Designing an antibody Fv against a DUF305 domain-containing protein

The target was a DUF305 domain-containing protein from Pseudomonadota.

Target sequence: MRSIRSTFICACLLPFFTVGAQAHDHAALPVTHGTPEAAFMQDNQVAMDKMMAGMAIKPAGNIDEDFLAMMASHHQGAIDMAMAELRYGTHPQLRRIAQEIIVTQQQEITAMYQALGKPLPPSQPAPDQITPVSQPVP

Starting design: VH: QVQLVQSGAEVKKPGASVKVSCKAFGYTFTSYSMHWVRQAPGQGLEWVGWILPQYGFANYAQKFQGRVTMTRDTSISTAYMELSRLRSDDTAVYYCARLVTLSGDQTIWGQGTMVTVSS VL: DIQMTQSPSSVSASVGDRVTIACRASESVVMVLNWYQQRPGKAPQLLIYAADILESGVPSRFSGSGSGTDFTLTINSLQPEDFATYYCQQEGNSPWTFGGGTKLEIK

Predicted structure:
Amino acid sequence: MRSIRSTFICACLLPFFTVGAQAHDHAALPVTHGTPEAAFMQDNQVAMDKMMAGMAIKPAGNIDEDFLAMMASHHQGAIDMAMAELRYGTHPQLRRIAQEIIVTQQQEITAMYQALGKPLPPSQPAPDQITPVSQPVP
Amino acid sequence: QVQLVQSGAEVKKPGASVKVSCKAFGYTFTSYSMHWVRQAPGQGLEWVGWILPQYGFANYAQKFQGRVTMTRDTSISTAYMELSRLRSDDTAVYYCARLVTLSGDQTIWGQGTMVTVSS
Amino acid sequence: DIQMTQSPSSVSASVGDRVTIACRASESVVMVLNWYQQRPGKAPQLLIYAADILESGVPSRFSGSGSGTDFTLTINSLQPEDFATYYCQQEGNSPWTFGGGTKLEIK
Repeated sequence: MRSIRSTFICACLLPFFTVGAQAHDHAALPVTHGTPEAAFMQDNQVAMDKMMAGMAIKPAGNIDEDFLAMMASHHQGAIDMAMAELRYGTHPQLRRIAQEIIVTQQQEITAMYQALGKPLPPSQPAPDQITPVSQPVP
Repeated sequence: QVQLVQSGAEVKKPGASVKVSCKAFGYTFTSYSMHWVRQAPGQGLEWVGWILPQYGFANYAQKFQGRVTMTRDTSISTAYMELSRLRSDDTAVYYCARLVTLSGDQTIWGQGTMVTVSS
Repeated sequence: DIQMTQSPSSVSASVGDRVTIACRASESVVMVLNWYQQRPGKAPQLLIYAADILESGVPSRFSGSGSGTDFTLTINSLQPEDFATYYCQQEGNSPWTFGGGTKLEIK
């Protein structure tokens, strides 16, 4: 089986393939077209993609700086996912938890930069568009 | 009972400093951020900054950067806000607050500390 | 910093009226927006969080709506105890900023 197209048959979705092309158990999230659930899943997909890209750092030769670079991106992903819960979710307690995640993880990002004596990065504005469920949120 | 109790009113001259205290009761002080908010007479609320009492890290609104210092003493569950180089437009009630919580009942505000800056 | 602009700055209304207060953010805060009530001489109290969720114990005549940059607090069937100043606050991006307030006066 040296066919060109057999790439990623087993590996994209499974750890036992071990080729770096998979990656991530980044199987496409289920999408129910034209629904709030589809919009929520799309926002989460965008958040996950951005988080994973930001966590793929080049080592700086300092573990604490590498930790900051990775964890700031991780926290931003959690913030983006929590914002999707606020945008589309309906459960009051989960929406309360989502707001707390947003607030506390912004504080933790700030604290990590301060711990290393670094200036804060520019604030990331929340997405300012309400778009069809098929359009990624930038 | 859960409450925040602040130090008493202060009268200061321009150029002086003031340090307001805020003692927490009835909850784990180090588990929540503490915010400082001020309100000039007849005016609206203005966010000053927050402190994370566990670590002592603080973040300030840009307007106060360089003039405000937020500290705490975890052994007595007390947060402090110090504002230096006071001027007359710093006259306000200063509140400490635990704003957003997962506990679900209410935010918790101190009773406020009036700081009057006059010549 | 995200600037929060409230309108109107004051409103007079009668018991039983419906009152609407607007809040505009200079940048999107998605729905990370709180509403506070402050009675004269008292500390503020949270009414609404996440733009549209009532805090526990808040009467159902209060409601919030909006997302992104434009938000509204509505009081249906105004009661005498609703005489207060109302503030919006965003927590979508530090620093957490308040609107200028809307004073509600009951005739």

Nothing here was measured experimentally: all structures and effects on binding are computed predictions.

Trial 1. The swap L:Y49E ranked worse than the starting design, which remained the baseline, the best design so far. (H: and L: mark the binder's heavy and light chains, each numbered sequentially; target residues have no prefix.) A framework aromatic ring became an acid, but neither design could be placed reliably on the target, so contacts could not explain the result.

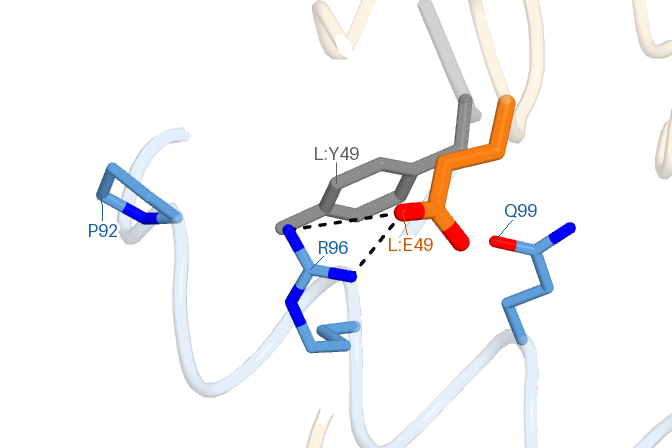
L:Y49E, with the old side chain in gray, the new one in orange, and target residues Pro92, Arg96 and Gln99 in blue. Dashes in these pictures mark polar contacts in a single prediction; the text counts only contacts that most of the models share.

Trial 2. H:S33E + L:V29W gave a predicted loss and was dropped. The pair added a negative charge to CDR-H1 and a bulky ring to CDR-L1. The binding geometry stayed uncertain, and neither swap could be blamed individually.

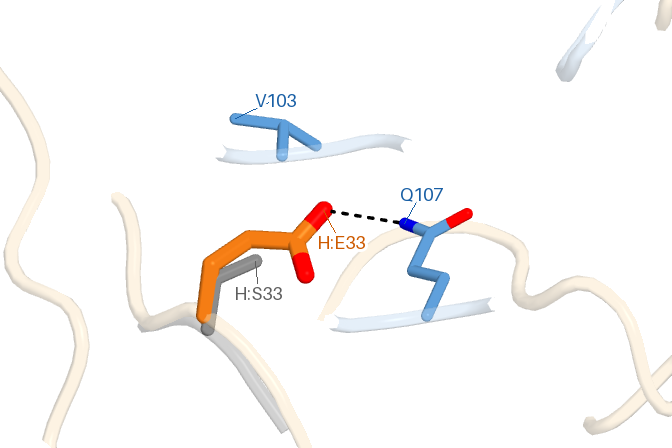
H:S33E with target Val103 and Gln107, the old binder overlaid on the new pose.

Trial 3. H:L52K + H:V100I + L:E91S + L:S94T ranked worse than the baseline. CDR-H2 gained a positive charge, CDR-H3 a slightly larger hydrophobic group, and CDR-L3 lost an acid while gaining a methyl group. No dependable pose emerged, and the starting design stayed.

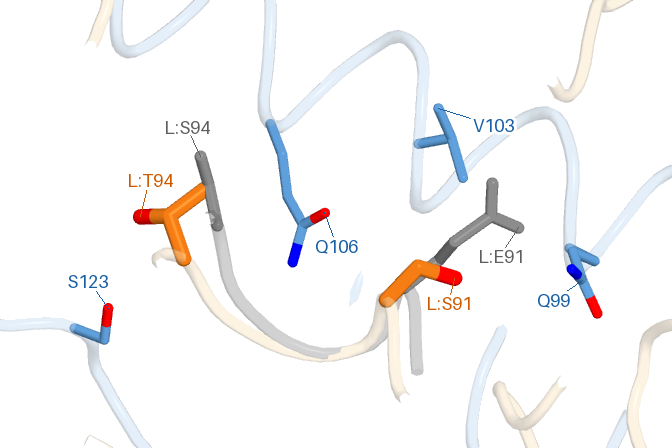
L:E91S + L:S94T with target Gln99, Val103, Gln106 and Ser123.

Trial 4. For L:V30Y + L:S94H, the result was a predicted loss. Putting aromatic rings into CDR-L1 and CDR-L3 left the binder's placement unresolved, and neither swap was kept.

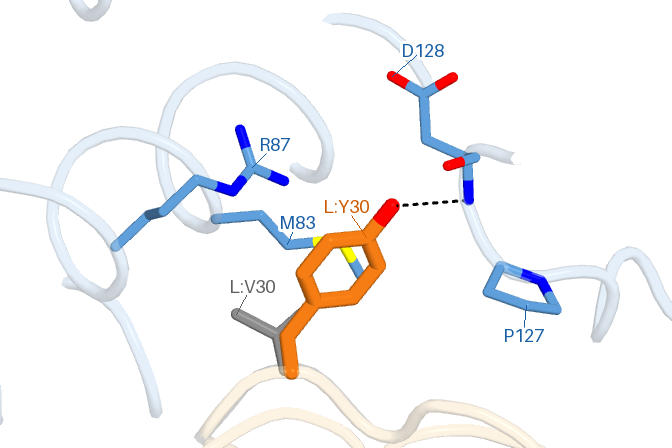
L:V30Y with target Met83, Arg87, Pro127 and Asp128, the old binder overlaid on the new pose.

Trial 5. H:F57H + H:L102V + L:Y49F + L:A50P ranked worse and was discarded. The swaps made a CDR-H2 ring more polar, shortened a CDR-H3 side chain, removed a framework hydroxyl and put a rigid proline into CDR-L2. There were still no trustworthy contacts to interpret.

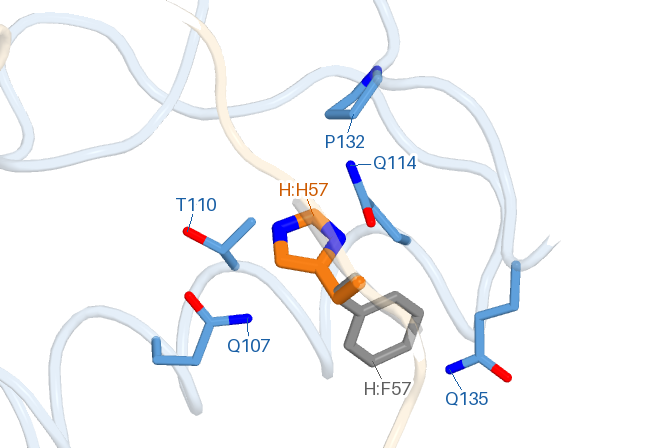
H:F57H with target Gln107, Thr110 and Gln114, the old binder overlaid on the new pose.

Trial 6. H:V100I + H:L102R brought a large predicted gain and became the baseline. With these CDR-H3 swaps, the binder took up a well-defined pose: H:Ile100 packed against Gln99, while H:Arg102 only grazed Glu100 and Thr104. The larger isoleucine may have fitted Gln99 more closely, and arginine may have suited acidic Glu100 better than leucine did. Neither swap was isolated here, although H:V100I had not been enough alongside the other swaps of trial 3.

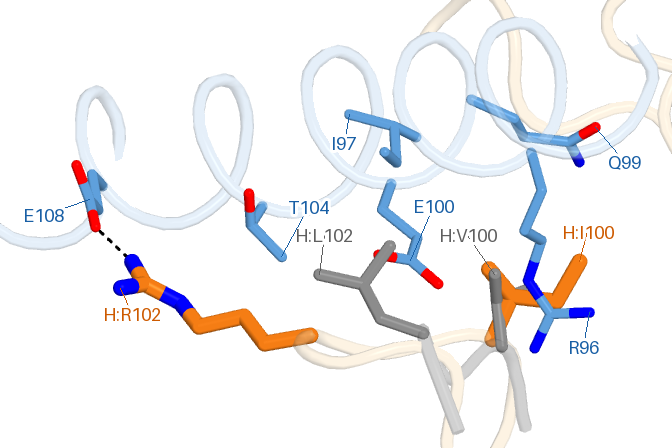
H:V100I + H:L102R with target residues including Gln99, Glu100 and Thr104.

Trial 7. H:D105W ranked far worse than the new baseline. In CDR-H3, H:Asp105 had formed a backbone hydrogen bond with Arg96; with tryptophan, the whole pose became uncertain. A small acid plausibly suited the neighboring arginine, whereas a large ring may have crowded the loop. The aspartate stayed.

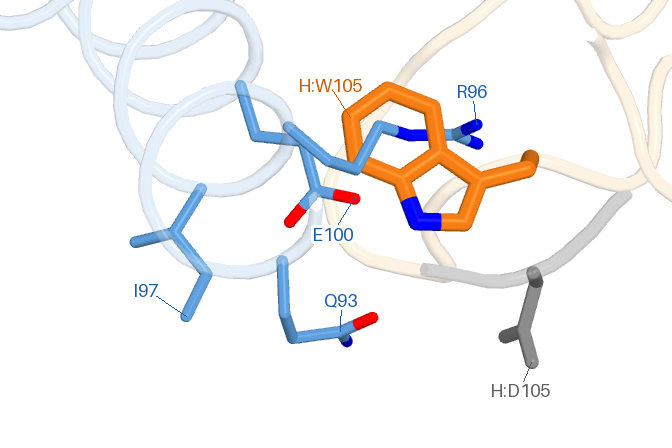
H:D105W with target Gln93, Arg96, Ile97 and Glu100, the variant overlaid on the earlier pose.

Trial 8. L:M31E + L:I53A produced a predicted loss and was not kept. In CDR-L1, L:Met31 had rested against Leu86 and Arg87; glutamate kept Leu86 and traded Arg87 for a salt bridge with Arg95. In CDR-L2, L:Ile53 had packed against Pro92 and Arg95, but alanine scarcely reached Arg95. The backbone hydrogen bond between L:Gly92 and Gln106 also disappeared. The new charge pair apparently could not repay these losses.

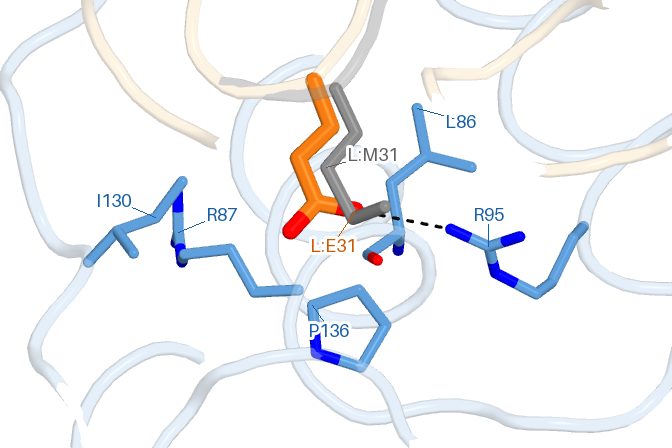
L:M31E with target residues including Leu86, Arg87 and Arg95.

Trial 9. With H:R102A, the design ranked worse, so arginine stayed. It had only brushed Glu100 and Thr104, whereas alanine packed against Ile97 and Glu100 and made a backbone hydrogen bond with Glu100. These closer contacts did not explain the loss. Arginine may have contributed electrostatic attraction, which needs no tight packing.

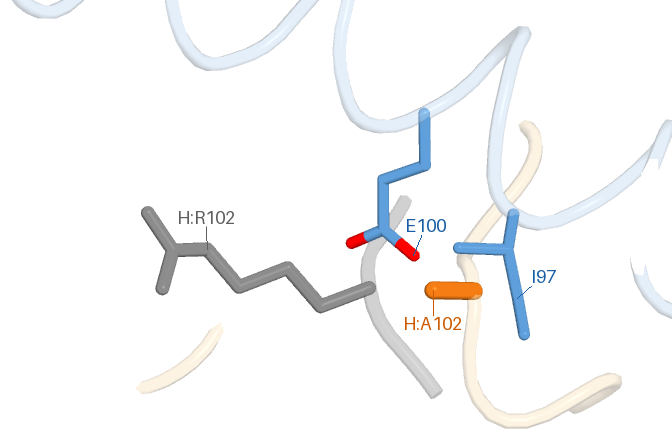
H:R102A with target Ile97 and Glu100, the old binder overlaid on the new pose.

Trial 10. H:L52I + H:F57V + H:T101N + H:R102I gave a predicted loss, leaving the baseline unchanged. In CDR-H2, H:Ile52 sat closer to Gln107 than leucine had, but H:Val57 reached only Ala111, where phenylalanine had also covered Gln114 and Ala115. In CDR-H3, H:Asn101 skimmed Glu100 as threonine had, and H:Ile102 packed against it. Elsewhere, H:Ser103 lost its backbone hydrogen bond with Glu100, and L:Met31 no longer packed against Arg87. Removal of the ring or of the positive charge was a plausible cause.

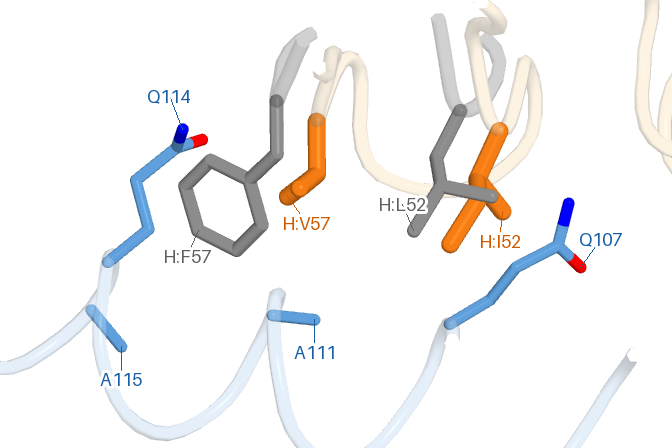
H:F57V + H:L52I with target Gln107, Ala111, Gln114 and Ala115.

Trial 11. H:S103K + H:G104I + L:S28K + L:E91F ranked far worse and was dropped. In the baseline, H:Ser103 and H:Gly104 of CDR-H3 made backbone hydrogen bonds with Glu100, and L:Ser28 of CDR-L1 hydrogen-bonded to Asp128. In CDR-L3, L:Glu91 hydrogen-bonded to Gln99, lay against Val103 and made a backbone hydrogen bond with Gln106. The variant had no reliable placement, perhaps because bulkier side chains disrupted this polar network.

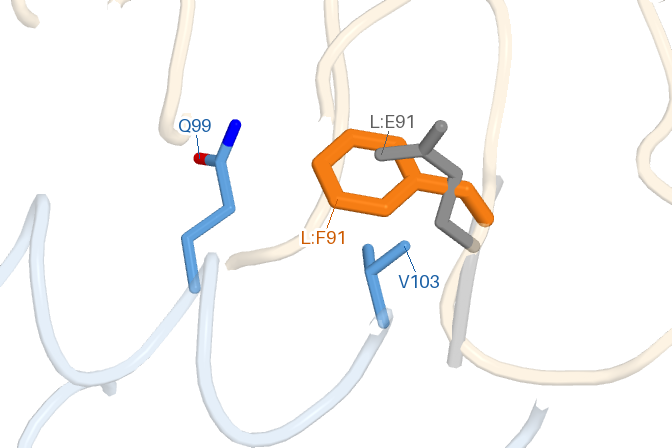
L:E91F with target Gln99 and Val103.

Trial 12. H:G104D + L:S28F + L:V30W + L:N93H led to a large predicted loss, and the baseline stood. Besides the bonds from H:Gly104 to Glu100 and L:Ser28 to Asp128, the baseline had L:Val30 against Met83 and Arg87, and L:Asn93 of CDR-L3 hydrogen-bonded to Ser123 and the Gln124 backbone. The variant's pose was too uncertain to read. Glu100 may have repelled the new aspartate, or the large rings may have crowded CDR-L1.

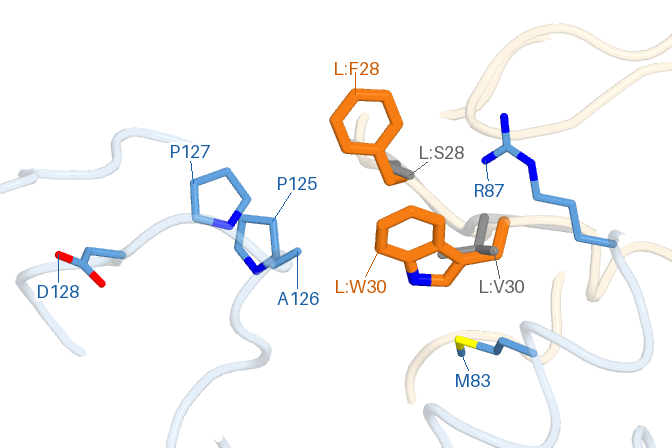
L:V30W + L:S28F with target residues including Met83, Arg87 and Asp128.

Trial 13. H:R102N ranked worse, and arginine was retained. Asparagine replaced the light touches on Glu100 and Thr104 with packing and a backbone hydrogen bond at Glu100. As with alanine, a neutral residue made closer contact yet fared worse, supporting the inference that charge mattered at this CDR-H3 position.

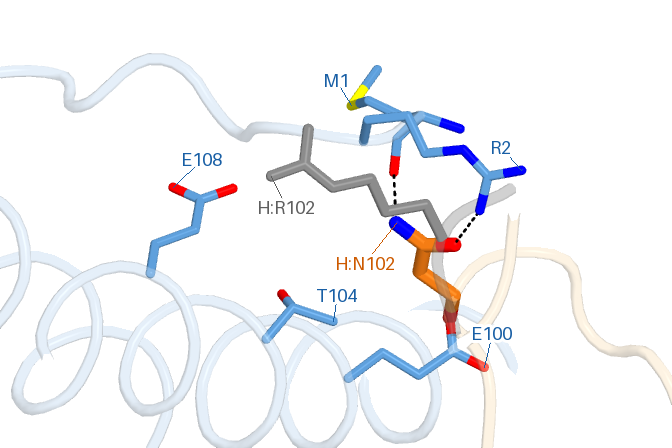
H:R102N with target residues including Glu100, Thr104 and Glu108.

Trial 14. L:G92Y gave a predicted gain and entered the baseline. This CDR-L3 glycine had offered only a backbone hydrogen bond with Gln106. Tyrosine preserved that bond and added packing against Met83. Aromatic rings pair well with methionine, so the added contact probably accounted for the gain.

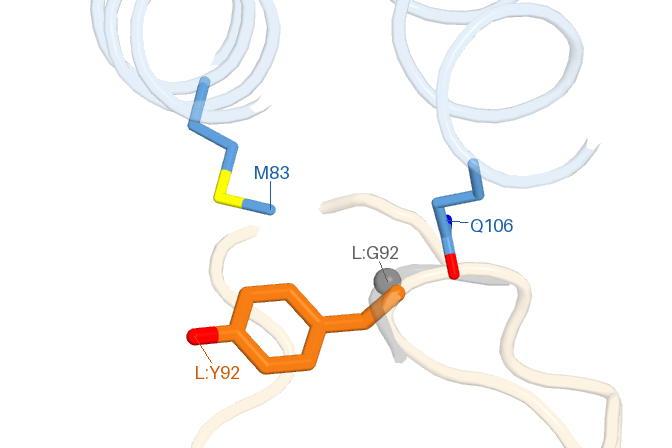
L:G92Y with target Met83 and Gln106, the old binder overlaid on the new pose.

Trial 15. H:A58T + L:I53L + L:N93K + L:W96Y ranked better, and all were carried forward. In CDR-H2, H:Thr58 kept the backbone hydrogen bond with Gln114, and in CDR-L2, L:Leu53 kept the packing against Pro92 and Arg95. In CDR-L3, L:Asn93 by now only grazed Gln106, and lysine lightly touched both Gln106 and Ser123. L:Tyr96 exchanged tryptophan's packing against Val103 and Gln106 for a hydrogen bond to Gln106. A hydroxyl suits a glutamine amide and may have helped, but no swap was tested alone.

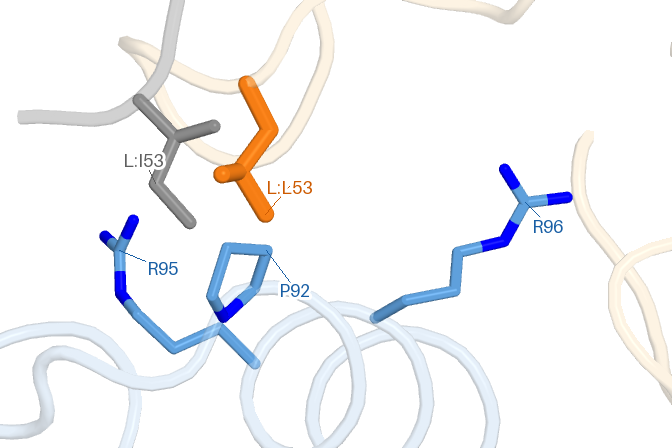
L:I53L with target Pro92, Arg95 and Arg96.

Trial 16. H:T101R resulted in a large predicted loss and was discarded. This CDR-H3 threonine had made only glancing contact with Glu100, Val103 and Thr104. Arginine lay against Arg96, bringing like charges together, and the pose shifted. H:Ile100 moved from Gln99 to Val103, while H:Ser103 and H:Gly104 lost their backbone hydrogen bonds with Glu100. Repulsion and added bulk likely displaced the loop.

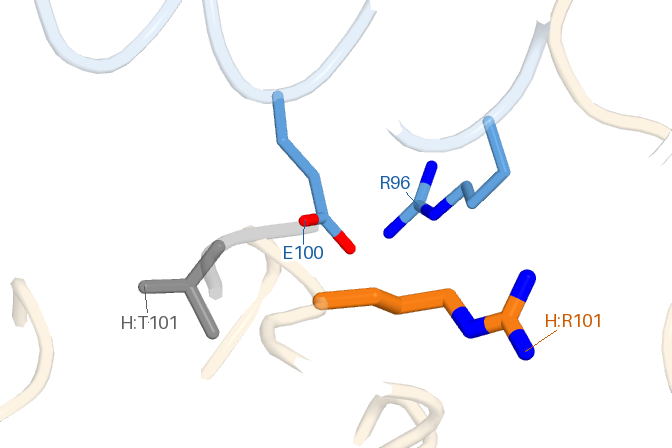
H:T101R with target Arg96 and Glu100.

The best design was that of trial 15, which ranked far better than the start and had a confidently predicted interface. It carried H:A58T + H:V100I + H:L102R + L:I53L + L:G92Y + L:N93K + L:W96Y.

Final design: VH: QVQLVQSGAEVKKPGASVKVSCKAFGYTFTSYSMHWVRQAPGQGLEWVGWILPQYGFTNYAQKFQGRVTMTRDTSISTAYMELSRLRSDDTAVYYCARLITRSGDQTIWGQGTMVTVSS VL: DIQMTQSPSSVSASVGDRVTIACRASESVVMVLNWYQQRPGKAPQLLIYAADLLESGVPSRFSGSGSGTDFTLTINSLQPEDFATYYCQQEYKSPYTFGGGTKLEIK

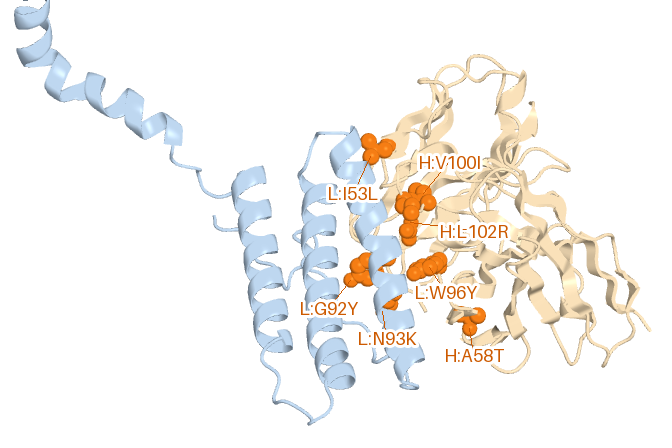
The final complex, with the target in pale blue, the binder in pale orange, and side chains that differ from the start as orange spheres.

The predictions favored a binder that met the target's helices with a polar center and packing on either side. Gln99 lay against H:Ile100, L:Val32 and L:Tyr49 and hydrogen-bonded with L:Asn34 and L:Glu91, while Gln106 bonded with L:Glu91, L:Tyr92 and L:Tyr96. In CDR-H3, the favored pattern was small residues at H:103 and H:104 for backbone bonds with Glu100, aspartate at H:105 beside Arg96, and arginine at H:102 despite its sparse contacts. The acids L:Asp52 and L:Glu55 paired with Arg95 and Arg96, though neither was varied.

On the flanks, the predictions favored aromatic rings at L:92 against Met83 and at H:57 across Ala111, Gln114 and Ala115. Medium-sized hydrophobic side chains at L:30, L:31 and L:53 covered the surface from Met83 to Arg95, and H:Ser33, H:Trp50 and H:Leu52 surrounded Gln107. Single swaps argued against arginine at H:101, tryptophan at H:105, glutamate at L:49 and small neutral residues at H:102. Combined swaps argued, less specifically, against adding bulk at H:103, H:104, L:28, L:30 or L:91, and against giving up established packing for a salt bridge.